The target is the ribonuclease VapC from Bacillales.

Target sequence: MSRGYLLDTNIAIAILTNESNVIDFIQQASRDKMPIYFSAITVSEVFAGLKHEEQLLAEKLFTSKRCIDVTSEIAKLAGTLRRNFKRKGRKLKTPDALIIETASVHELTLVSRDSDMKSVEQELDIPRLNIDAN

Starting minibinder sequence: MKKKEKREFDYEELGLTREQKLQILRIALKEILGFDEKETKRIIKFMSSSGDDEEFIKKFNRIMRIIFIDSGLPFEEFIEKIKKIAKKL

All structures and outcomes described here are computational predictions, not measurements.

## Variant 1: position 69

The first swap is I to E at binder position 69, where the helix 3 isoleucine lies against target I15, I26 and L61. With this swap, predicted affinity falls sharply, and the starting design remains the baseline. No reliable binding pose emerges, probably because burying a charge among hydrophobic side chains is costly.

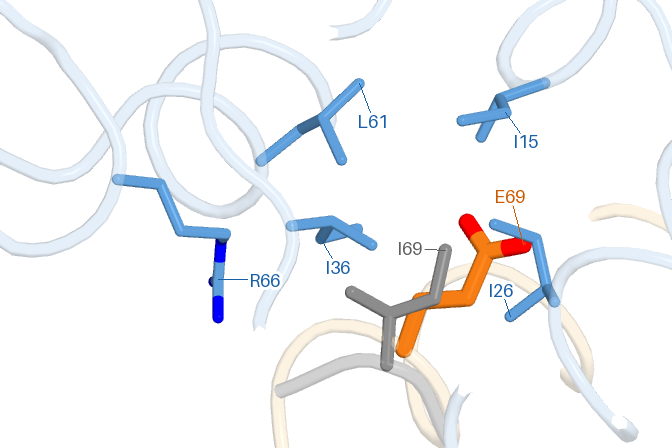
I to E at position 69, overlaid on the baseline pose, with the old side chain gray, the new one orange and target I15, I26 and L61 blue. In every panel, a dashed line is a polar contact in that particular model; only those that persist from model to model count as bonds in the text.

## Variant 2: positions 8, 58, 62 and 66

The swaps are E to D at position 8, K to V at 58, R to K at 62 and I to L at 66. The original residues respectively contact target I23, graze N18, bond to L16 and E54, and contact L57. Predicted binding moves steeply downward, so the baseline stands. The binder's placement is uncertain, and no single swap can be blamed.

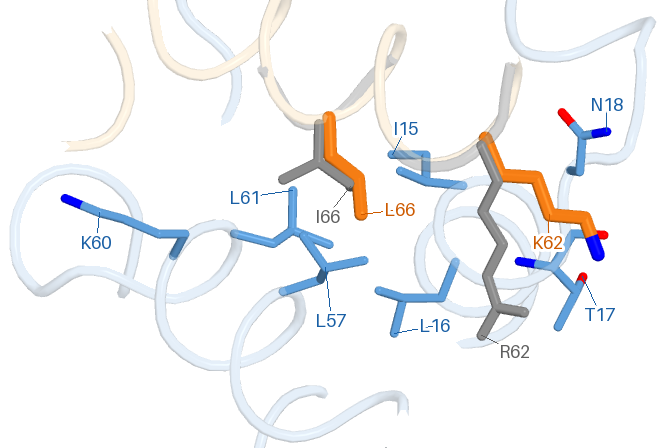
R to K at 62 and I to L at 66, overlaid on the baseline pose near target L16, N18 and L57.

## Variant 3: position 63

I to F at position 63 replaces a helix 3 residue resting on target L57. The variant is predicted to underperform the baseline by far and is dropped. It has no dependable pose, which suggests too little room for a ring beside that leucine.

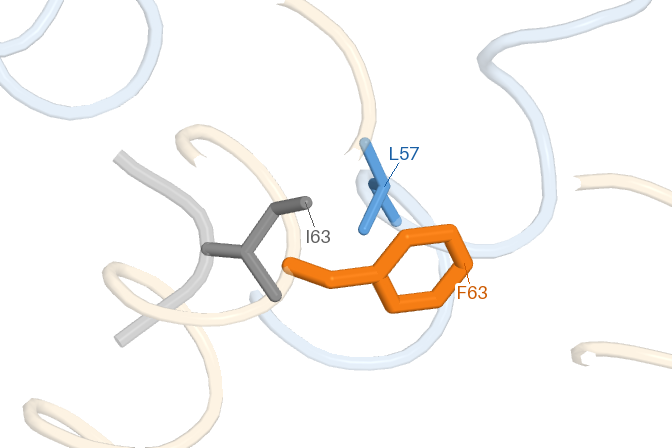
I to F at 63, with target L57.

## Variant 4: position 43

I to F at position 43 alters a helix 2 contact with target L56. Following this swap, predicted binding is greatly reduced, and the isoleucine stays. The complex is poorly defined; here too, a rigid ring may crowd a site suited to an aliphatic side chain.

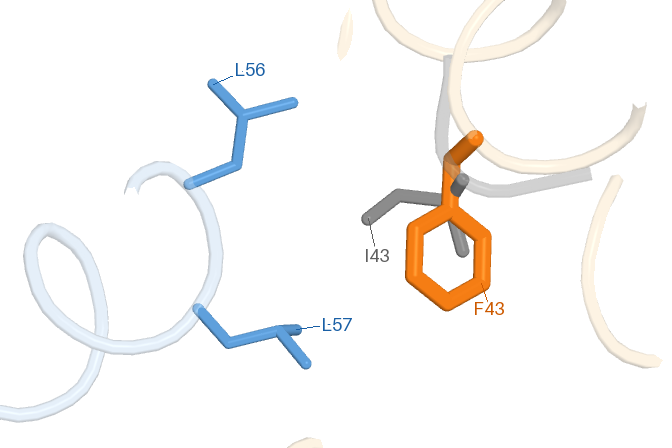
I to F at 43, overlaid on the baseline pose beside target L56 and L57.

## Variant 5: position 35

F to E at position 35 changes a loop residue lying against target L56 and K60. With glutamate here, predicted affinity falls, and the baseline is kept. No clear pose is found. Glutamate could in principle pair with the lysine, but probably cannot replace the ring's nonpolar surface.

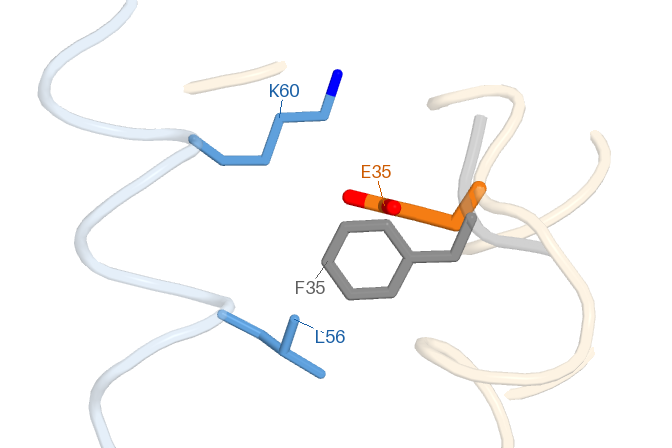
F to E at 35, overlaid on the baseline pose beside target L56 and K60.

## Variant 6: positions 5, 42, 43 and 76

This variant combines E to L at position 5, R to M at 42, I to L at 43 and E to D at 76. Binder E5 has no steady partner, R42 and I43 meet target L56, R42 also hydrogen-bonds to target H52, and E76 pairs with target R31. The direction of predicted binding is downward, and none is retained. The new contacts are unresolved, though altered packing or a shorter acid could contribute.

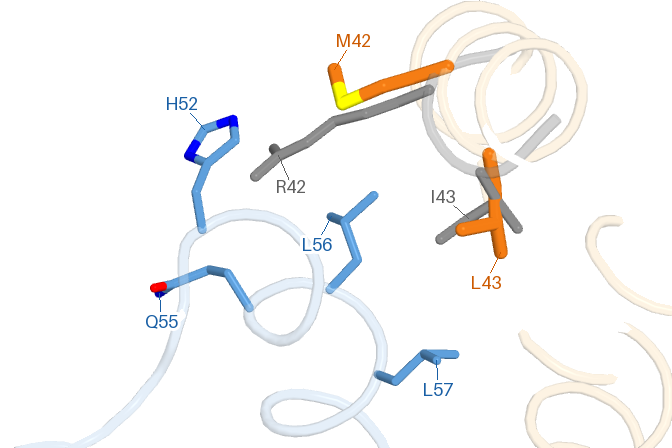
R to M at 42 and I to L at 43, with target H52, L56 and L57.

## Variant 7: position 33

L to V at position 33 shortens a helix 1 residue that touches target K60 and forms a backbone hydrogen bond with it. The variant trails the baseline widely in predicted binding and is set aside. It cannot be placed reliably, perhaps because β-branched valine has less reach and suits a helix less well.

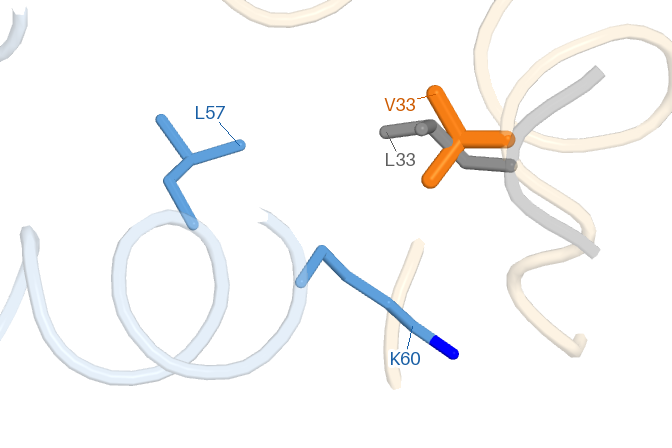
L to V at 33, with target L57 and K60.

## Variant 8: position 58

K to E at position 58 reverses a helix 3 charge that only grazes target N18. Following the swap, predicted binding is essentially unaltered, and the baseline keeps its lysine. The glutamate makes fuller contact with that asparagine, apparently to little effect.

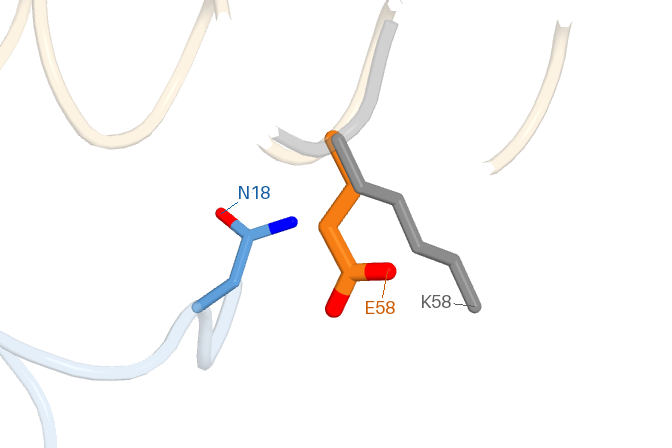
K to E at 58, with target N18.

## Variant 9: position 68

F to W at position 68 enlarges a helix 3 ring seated on target I26, Q27 and S30. With tryptophan, predicted affinity drops steeply, so phenylalanine remains. No trustworthy pose results, possibly because the indole is too large for this seat.

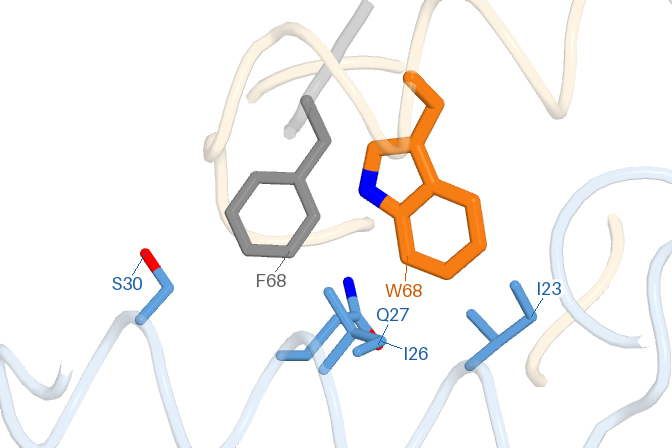
F to W at 68, with target I26, Q27 and S30.

## Variant 10: positions 1, 8, 58 and 73

The swaps are M to R at position 1, E to I at 8, K to Y at 58 and L to F at 73. Binder M1 has no steady contact, E8 meets target I23, K58 brushes target N18, and L73 makes a backbone hydrogen bond with target S30. Predicted binding turns sharply downward, and the baseline holds. Without a settled pose, the contacts cannot explain the loss.

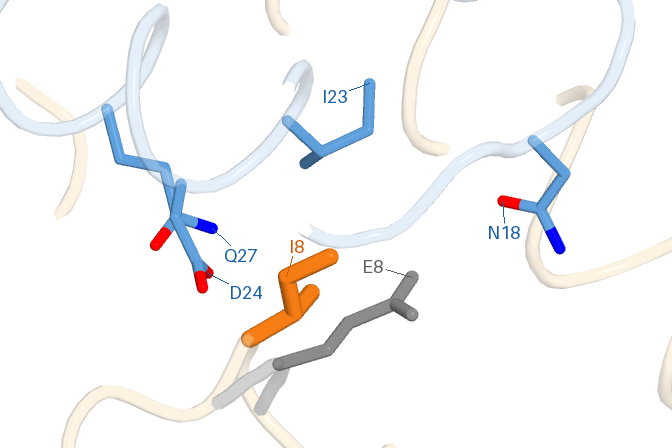
E to I at 8, with target I23, D24 and Q27.

## Variant 11: positions 8, 63, 73 and 76

E to N at position 8, I to T at 63, L to F at 73 and E to R at 76 change the partners of target I23, L57, S30 and R31, respectively. The set is predicted to fall far short of the baseline and is discarded. Its pose is uncertain, but threonine offers less nonpolar surface, and arginine may repel target R31.

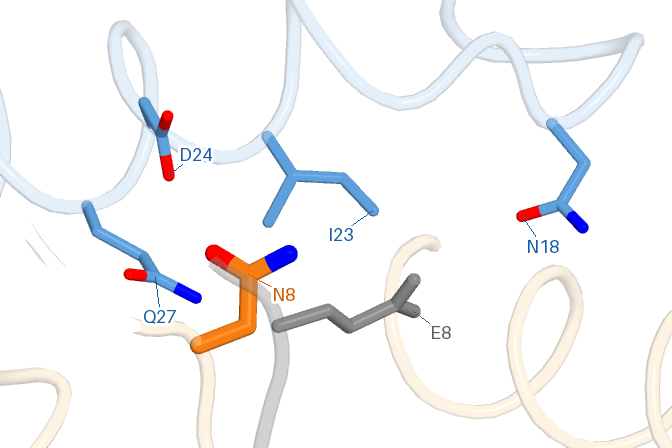
E to N at 8, overlaid on the baseline pose near target I23, D24 and Q27.

## Variant 12: positions 10, 42, 61 and 70

Here the swaps are D to K at position 10, R to I at 42, N to Y at 61 and D to H at 70. Binder D10 and N61 lack steady contacts, R42 engages target H52 and L56, and D70 forms a salt bridge with target R66. Following these swaps, predicted binding is about the same, and the baseline is unchanged.

Binder K10 remains free, I42 keeps target L56, Y61 skims target N18, and H70 touches target K60 and hydrogen-bonds to its backbone. Binder E8 leaves target I23. The lost interactions may be dispensable, or offset by the new ones.

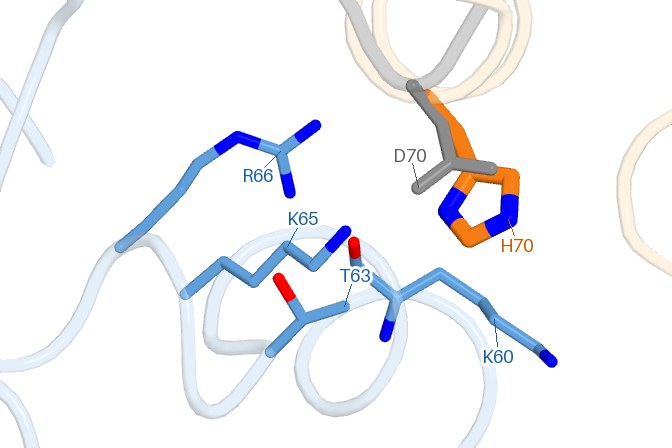
D to H at 70, with target K60 and R66.

## Variant 13: positions 2, 7, 43 and 74

This variant carries K to L at position 2, R to E at 7, I to F at 43 and P to A at 74. Binder K2 has no steady partner, R7 grazes target D24 and Q27, I43 meets target L56, and P74 brushes target S30. With these swaps, predicted affinity falls greatly, and all are dropped. No pose is well supported. The phenylalanine could suffice to explain this, given its effect alone in variant 4.

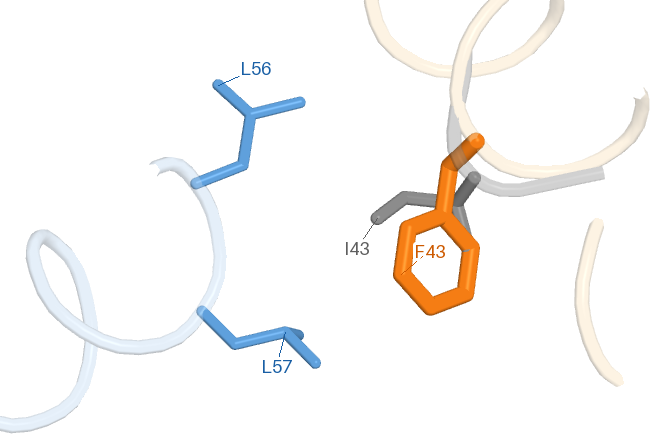
I to F at 43, overlaid on the baseline pose beside target L56 and L57.

## Variant 14: position 65

R to N at position 65 replaces a helix 3 arginine that hydrogen-bonds to the backbone of target A14 and I15 and lies against I15 and I23. Predicted binding moves strongly upward, and this variant becomes the baseline.

Binder N65 hydrogen-bonds to target N18 and still touches target I23, which binder E8 no longer contacts. A short, neutral amide plausibly fits this partly nonpolar site without the cost of desolvating and immobilizing an arginine.

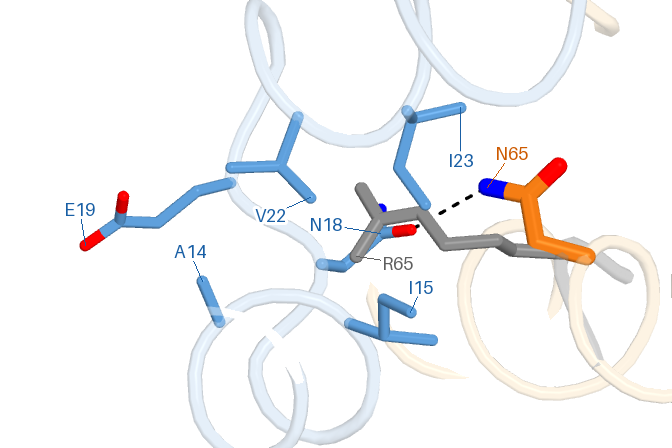
R to N at 65, with target A14, I15, N18 and I23.

## Variant 15: positions 33, 46, 75 and 76

The swaps are L to E at position 33, F to T at 46, F to L at 75 and E to D at 76. Binder L33 contacts target K60, F46 target E53, F75 target Q27 and S30, and E76 target R31. The variant is predicted to underperform the new baseline and is not kept.

Binder E33 and L75 preserve their predecessors' contacts, but T46 scarcely reaches target E53, and D76 loses the salt bridge to target R31. These two shortened side chains are likely contributors, although neither is tested alone.

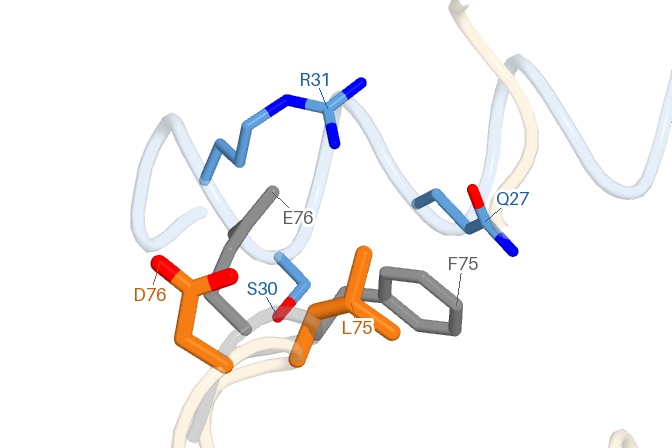
F to L at 75 and E to D at 76, with target Q27, S30 and R31.

## Variant 16: positions 9, 39, 65 and 68

F to S at position 9 accompanies E to L at 39, N to S at 65 and F to N at 68. Binder F9 skims target Q27, E39 meets target L56, N65 engages target N18 and I23, and F68 covers target I26, Q27 and S30. Following these swaps, predicted binding is much reduced, leaving the baseline in place. The binding geometry is unresolved; removing the ring at 68 and the amide at 65 may both matter.

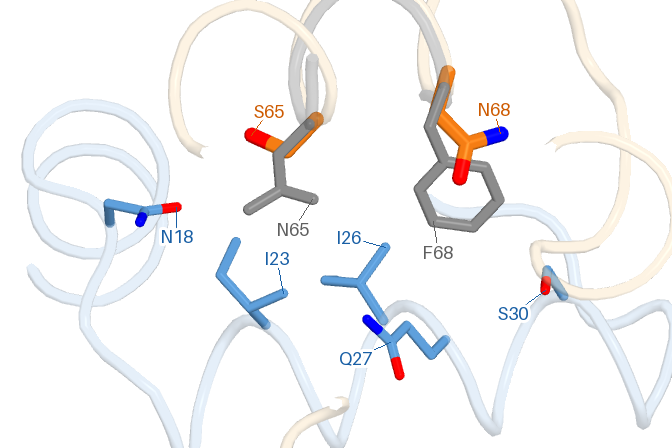
F to N at 68 and N to S at 65, overlaid on the baseline pose near target N18, I23, I26 and Q27.

## Variant 17: positions 35, 62, 74 and 75

The swaps are F to R at position 35, R to Y at 62, P to L at 74 and F to Y at 75. Binder F35 contacts target L56 and K60, while R62 engages target L16, N18 and E54. Binder P74 grazes target S30, and F75 meets target Q27 and S30. With this set, predicted affinity falls sharply, and the baseline stays. No credible pose emerges, though exchanging a ring for a positive charge beside target K60 is one possible cause.

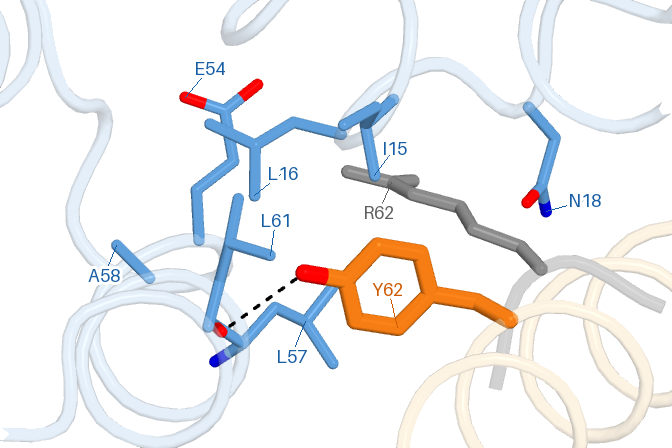
R to Y at 62, with target L16, N18 and E54.

## Variant 18: positions 33, 51, 58 and 62

This variant combines L to M at position 33, G to K at 51, K to H at 58 and R to K at 62. Binder L33 contacts target K60, while G51 and K58 have no steady partners. Binder R62 touches target N18, hydrogen-bonds to the L16 backbone and pairs with E54. The direction of predicted binding is upward, and all four swaps enter the baseline.

Binder M33 keeps target K60 and also reaches L57. Binder K62 retains only target N18, and K51 and H58 make no steady contact. Elsewhere, binder F35 gains target L57, I69 gains target I15, and D70 adds a backbone hydrogen bond with target R66. Fuller nonpolar packing may outweigh the lost polar bonds, but no swap can be credited individually.

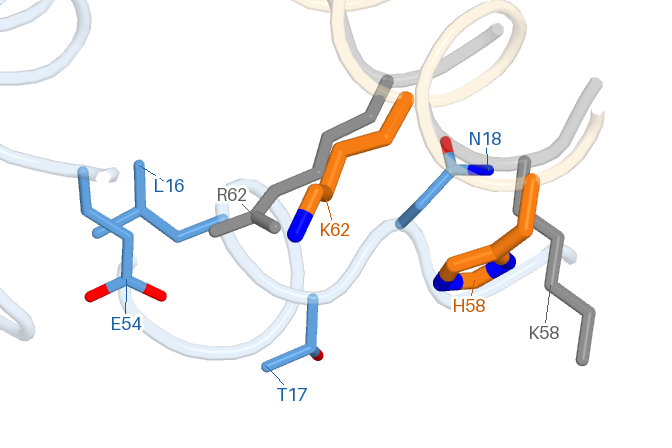
R to K at 62 and K to H at 58, with target L16, N18 and E54.

## The resulting design

The best design is variant 18, which carries M33, K51, H58, K62 and N65 and is predicted to bind far better than the start.

Final sequence: MKKKEKREFDYEELGLTREQKLQILRIALKEIMGFDEKETKRIIKFMSSSKDDEEFIHKFNKIMNIIFIDSGLPFEEFIEKIKKIAKKL

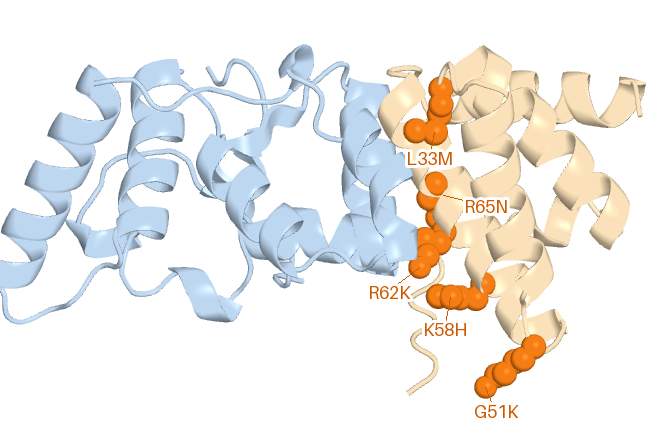
The final complex, with the target pale blue, the binder pale orange and side chains that differ from the start as orange spheres.

The predictions favor closely fitted nonpolar side chains on two target patches. Binder M33, F35, I43, I63 and I66 cover the patch formed by target L56, L57 and K60, while binder F68 and I69 cover the one around target I15, I26 and L61. Beside these, the clearest modelled gain comes from a small neutral amide at binder position 65, facing target N18. A glutamate at 76, long enough to reach target R31, also appears useful, though that evidence comes from combined swaps. Binder positions 42, 58 and 70 tolerate some change.

The predictions disfavor acids at binder positions 35 and 69, phenylalanine at 43 or 63, tryptophan at 68 and valine at 33. Against this target, the size and shape of a side chain appear to matter alongside its hydrophobicity.